A tryptophan, with its broad aromatic ring, lies on a strand of the site considered here, among leucines, prolines and small polar residues. The target is a protein of peptidase inhibitor family I36, possibly a single domain of it, and the binder is a nanobody.

Target sequence: MFIPRTKIRGAATAAAMAATLIGLGAGTAGAADWPPLQEGGYLYAGSNGSGTVTAVDLDDLGTCHTPSRASLSIQIVSGSRSVVVYSGAGCTGASWASGSLAQSNLPWAALSYRVVPA

Starting nanobody: QVQLQESGGGLVQAGGSLRLSCAASGTIVSINIMGWYRQAPGKERELVAGINPGGSTGYADSVKGRFTISRDNAKNTVYLQMNSLKPEDTAVYYCAVNVQLPNPGSGTKNYWGQGTQVTVSS

Residues are numbered sequentially along each chain, not by an antibody scheme. Every structure and outcome here is computed, and none is measured. Each trial modifies the running best, initially the starting nanobody, and is compared with it.

Suppose N110D is introduced into CDR3: what happens to binding? It is predicted to improve greatly. The asparagine hydrogen-bonds to target S100. In a shifted pose, aspartate keeps that bond, adds bonds to the backbone of target S100 and L101, and rests against G99 and S100. A carboxylate is a good acceptor for backbone NH groups, which probably explains the gain. D110 is carried forward.

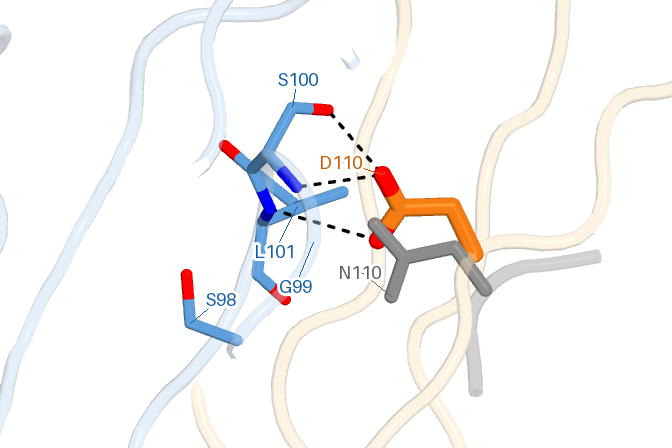
N110D beside target S98, G99, S100 and L101, with the old side chain gray, the new one orange and target residues blue. Each close-up shows one of several predicted models, with close polar atoms joined by dashes; the text counts only contacts that most of the models share.

Would you expect I51L, in CDR2, to help the binder engage the target? No, it is predicted to hinder engagement severely. Isoleucine only grazes target L37, yet the leucine variant cannot be placed reliably on the target. So faint a contact does not explain the loss.

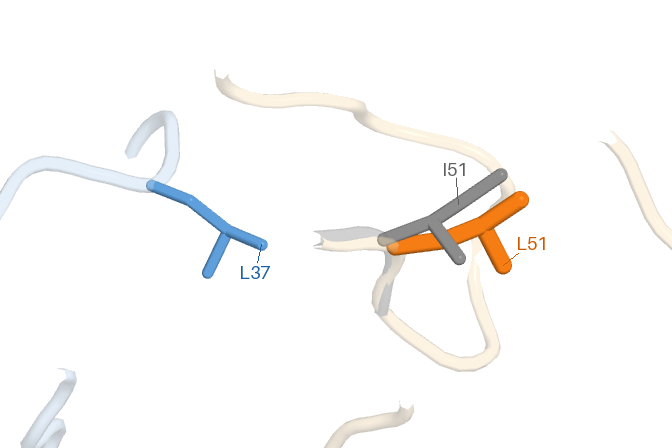
I51L near target L37, with the variant laid onto the earlier pose.

How would you characterise the effect of I51Q? Unfavourable: predicted binding suffers. Glutamine brushes target L37 just as isoleucine does. Since both replacements do worse, the β-branched isoleucine may matter for the shape of CDR2 itself, and it stays.

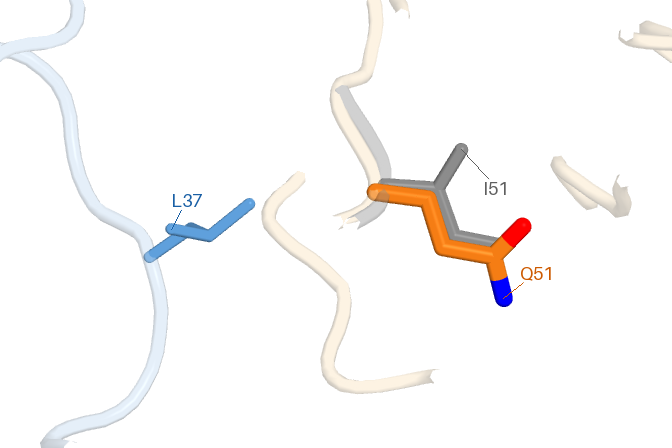
I51Q near target L37.

How do G50F and S56T, both in CDR2, affect the thermodynamic favourability of binding? It goes down sharply in the prediction. Where glycine scarcely reaches target L37, phenylalanine presses against L37, Q38 and V77, while threonine loses serine's faint touch on L37. The pose shifts, and binder D110 loses its bond to the target L101 backbone. The ring may be displacing the binder, though the two effects cannot be separated.

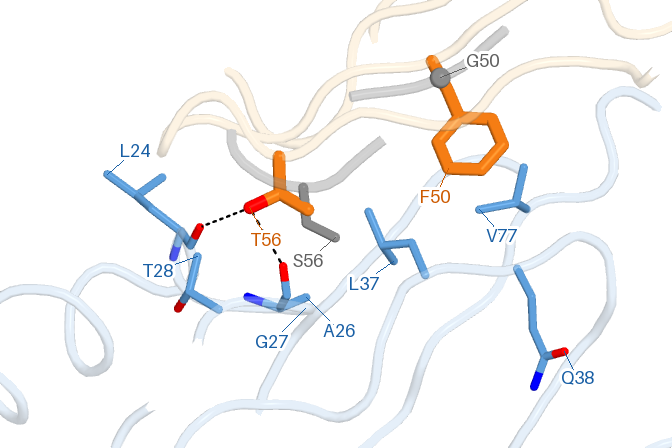
G50F and S56T, with target residues including L37, Q38 and V77.

Is a variant with I33F in CDR1 and S106R in CDR3 worse at binding than the running best? Yes, it is predicted to be much worse. Binder I33 nestles among target L37, L101, A102 and Q103, whereas S106 only skims target W96 and A97. The variant has no dependable pose. A rigid ring may fit poorly in isoleucine's place, but the arginine could also contribute.

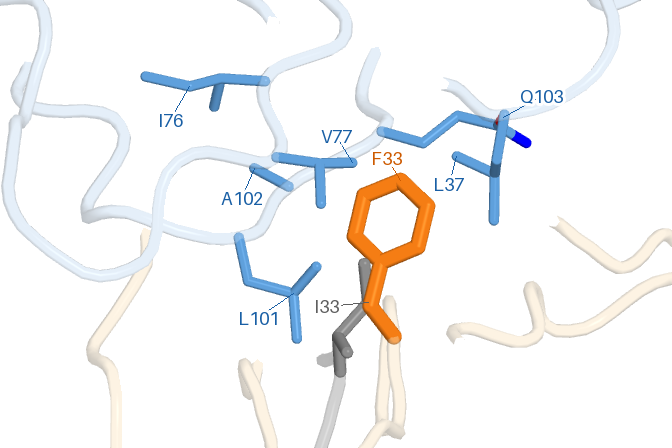
I33F among target L37, I76, V77, L101, A102 and Q103.

Suppose CDR2 receives I51M and N52Y: what happens to binding? It is expected to weaken greatly. Binder N52 lies against target L37 and hydrogen-bonds to Q103, while I51 hardly meets L37. With both replaced, the binding arrangement becomes uncertain. Losing the small amide is a plausible cause, but position 51 has already proved sensitive on its own.

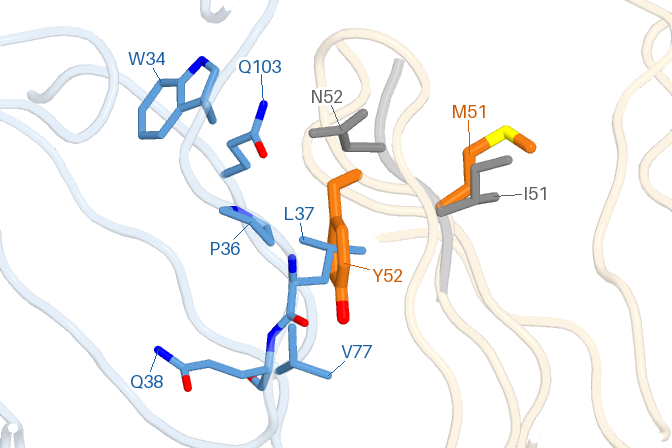
N52Y and I51M laid onto the earlier pose, near target P36, L37, Q38 and Q103.

Would you expect N98V and G107I, in CDR3, to help engagement? No, the prediction is that they hinder it badly. Binder N98 bonds to the backbone of target S98 and leans on L101 and A102, while G107 lightly touches target W96 and A97. No trustworthy pose emerges for the variant. Valine's side chain cannot make asparagine's hydrogen bond, which may matter, although neither mutation is tested alone.

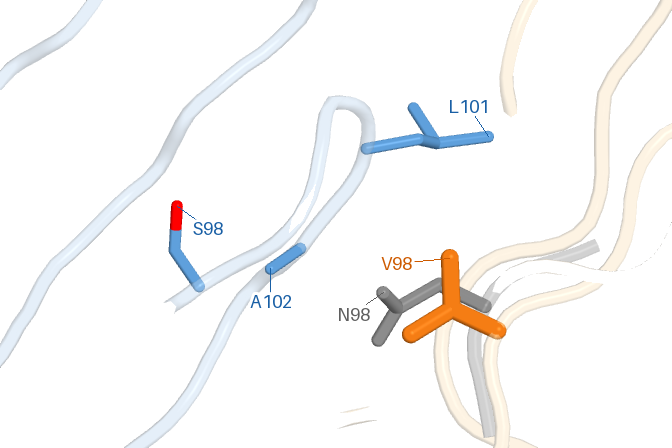
N98V beside target S98, L101 and A102.

How would you characterise G35Q, in CDR1? Strongly unfavourable, by prediction. The glycine has no consistent target contact, and with glutamine the binder cannot be positioned with confidence. The contacts offer no explanation, though there may be little room for a side chain here. The running best still carries only N110D.

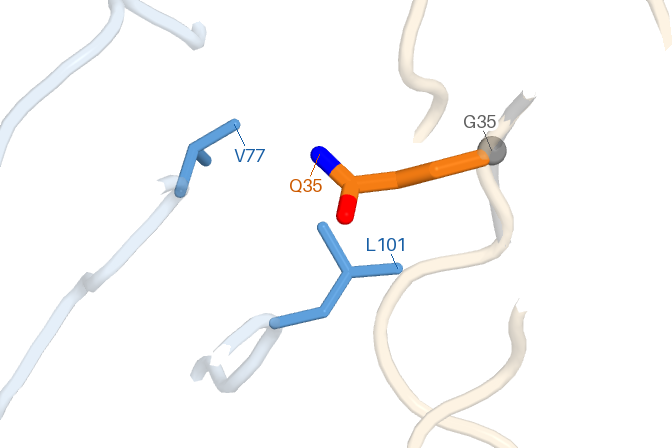
G35Q laid onto the earlier pose, near target V77 and L101.

How is the favourability of binding affected by N32S in CDR1 together with G58F in CDR2? It is predicted to go up. Where asparagine hardly reaches target Q103, the shorter serine sits against it and bonds to its backbone. Phenylalanine trades glycine's slight touch on target L37 for packing against E39.

Elsewhere, binder S56 gains a bond to the target L37 backbone, and binder Y37 switches its backbone bond from target G79 to S78. Neither mutation can take sole credit, and both join the running best.

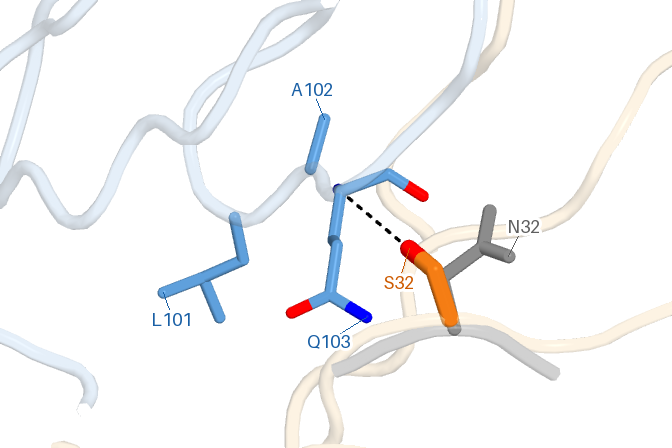
N32S beside target L101, A102 and Q103.

Is the S32D variant worse at binding than this running best? Yes, it is modelled as far worse. Aspartate still lies against target Q103 but loses the backbone bond. The bonds from binder N52 to target Q103 and from binder N98 to target S98 also disappear. Serine's hydroxyl can donate a hydrogen bond and a carboxylate cannot, which may be the difference.

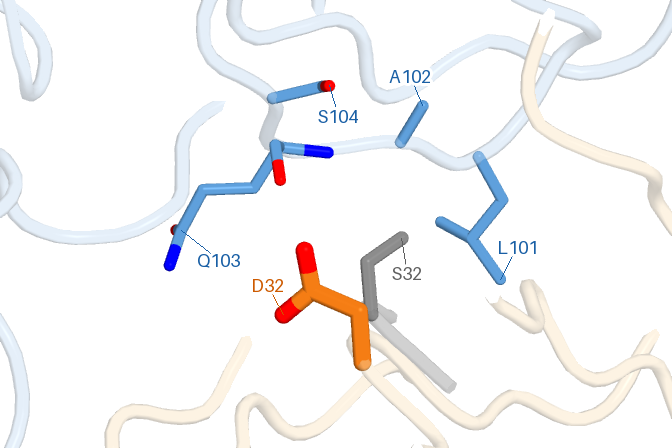
S32D beside target L101, A102, Q103 and S104.

Suppose the binder is given G35S: what happens to binding? It is predicted to weaken. Glycine and serine both just graze target L101 in this design, so the contacts do not account for the result. As with glutamine, limited room or a need for glycine's backbone freedom may be responsible.

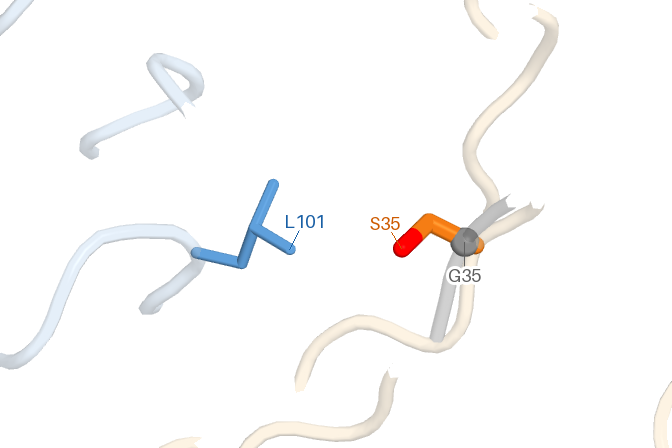
G35S near target L101.

Would you expect F58S to help the binder engage? No, predicted engagement is about the same. Serine rests against target L37 where phenylalanine meets E39, and binder Y37 returns its backbone bond to target G79. The ring thus seems dispensable, which hints, without proving, that S32 matters more in the earlier pair. The running best keeps F58.

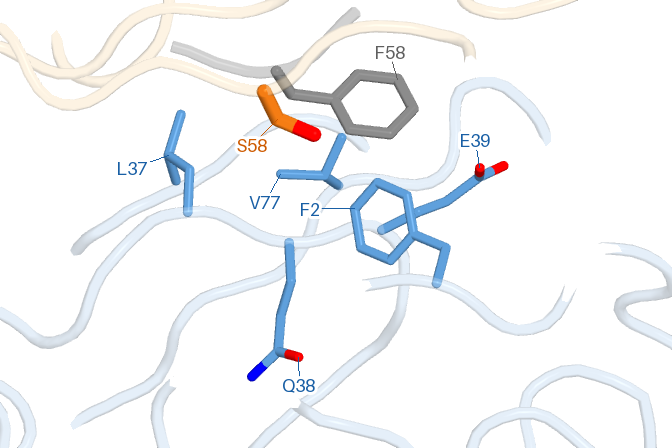
F58S with target residues including L37, Q38, E39 and V77.

How would you characterise I33Y combined with G107S? Very unfavourable: computed binding suffers heavily. Tyrosine keeps isoleucine's target neighbours, and serine even adds a bond to the target A97 backbone. However, binder N52 loses its hold on target L37 and Q103, and binder S32 no longer packs against Q103. A ring at position 33 may crowd its neighbours, which would also fit I33F, but both come with a second mutation.

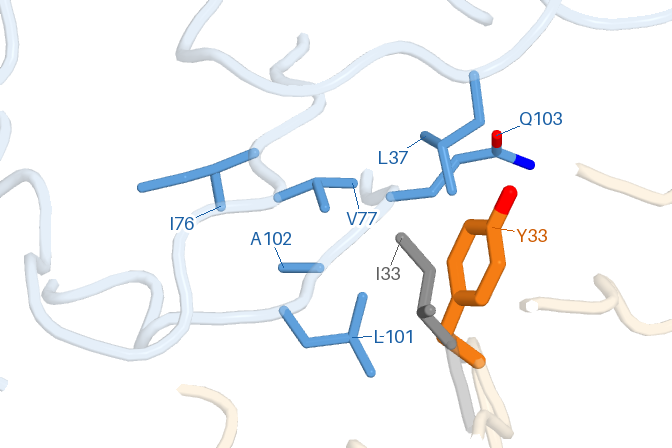
I33Y among target L37, I76, V77, L101, A102 and Q103.

How does G107F affect the thermodynamic favourability of binding? It is computed to rise. Glycine only skims target W96 and A97, whereas phenylalanine settles against target W96 and P107. Tryptophan and proline both offer good surfaces for an aromatic ring, a likely source of the gain. Binder N98 also moves its backbone bond from target S98 to Q103, and binder L47 gains packing against target V77 and S78. F107 is carried forward.

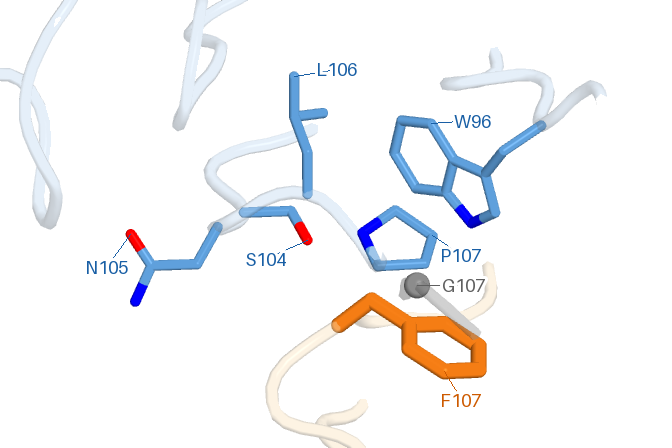
G107F near target W96, S104 and P107, with the old binder laid onto the new pose.

Is the S56F variant worse at binding than the running best? Yes, by a wide predicted margin. Serine rests against target P36 and bonds to the backbone of L37. Phenylalanine keeps the proline contact but loses the bond, suggesting that packing alone is not enough here.

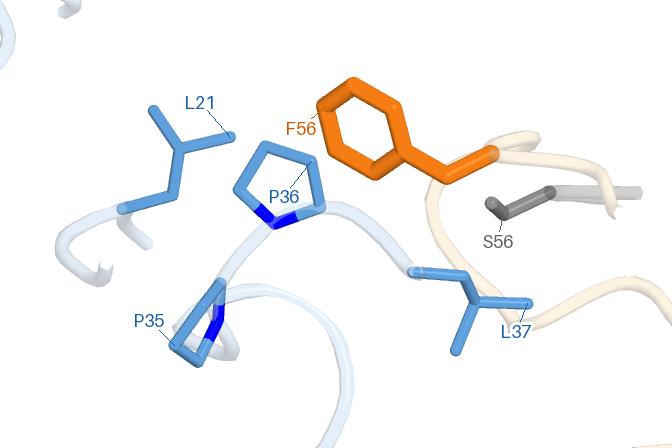
S56F with target L21, P35, P36 and L37.

Suppose S56K is introduced instead: what happens to binding? It is expected to weaken sharply. Lysine gives up both serine contacts and merely brushes target L37. Bonds from binder N98 to target Q103 and from the binder T108 backbone to target S104 go too. Lysine can donate hydrogen bonds, but is probably too long to replace this one.

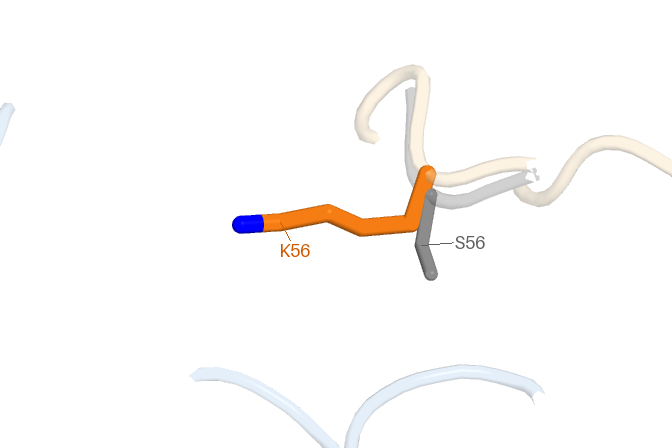
S56K, with the old binder laid onto the new pose and no target residue close enough to draw.

Would you expect G35V with S56V to help engagement? No, they are predicted to hinder it greatly. V35 presses on target L101, which glycine hardly reaches, while V56 exchanges serine's contacts for a faint touch on target L37. The pose shifts, and binder Y37 loses its contacts with target S78, G79 and S100. Both positions are sensitive individually, so either mutation could be responsible.

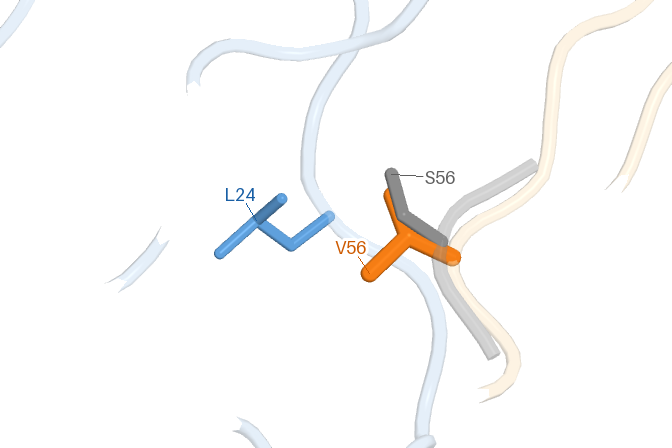
S56V near target L24, with the old binder laid onto the new pose.

How would you characterise the effect of S56D? Unfavourable: modelled binding declines. Aspartate only grazes target A31, P35, P36 and L37, without serine's packing or backbone bond. Being short and polar is apparently insufficient, and S56 stays.

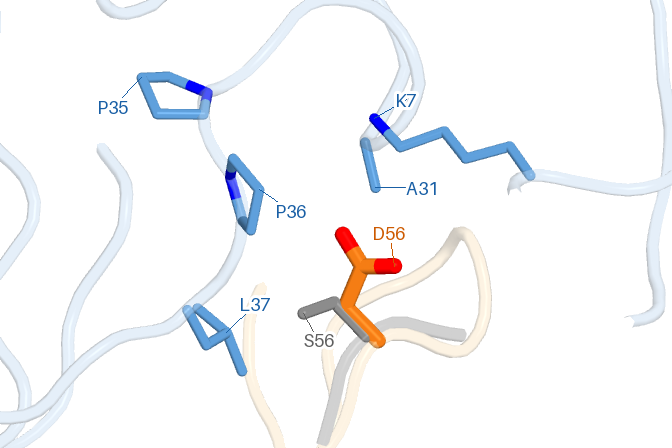
S56D with target K7, A31, P35, P36 and L37.

The best design overall carries N32S, G58F, G107F and N110D. It is predicted to bind far better than the starting nanobody, and its interface is modelled with confidence.

Final nanobody: QVQLQESGGGLVQAGGSLRLSCAASGTIVSISIMGWYRQAPGKERELVAGINPGGSTFYADSVKGRFTISRDNAKNTVYLQMNSLKPEDTAVYYCAVNVQLPNPGSFTKDYWGQGTQVTVSS

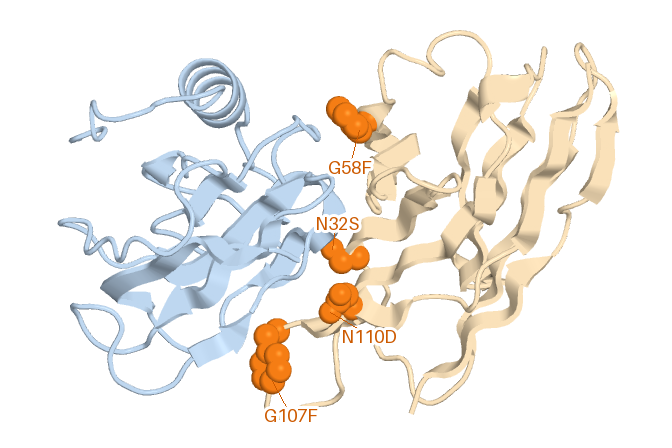
The final complex, with the target pale blue, the binder pale orange and side chains that differ from the start as orange spheres.

What, then, does this target want from a binder? The predictions favour short polar side chains that can reach its backbone: binder S32 and N98 at target Q103, and binder S56 at target L37, with binder N52 also bonding to Q103. They strongly favour aspartate at binder position 110, although the bonds it first makes around target S100 are not among the final design's main contacts.

For packing, they favour the aliphatic binder I33 among target L37 and L101 to Q103, and an aromatic ring at binder position 107 against target W96 and P107. The binder's framework Y37 and L47 cover target V77 to G79 and L101, and its T108 bonds to target S104. Binder position 58 accepts phenylalanine or serine.

The predictions argue against adding a side chain at binder G35, replacing I51 or S56, or putting aspartate at position 32. Less certainly, because the evidence comes from paired mutations, they also disfavour aromatic rings at binder positions 33, 50 and 52, and valine at 98.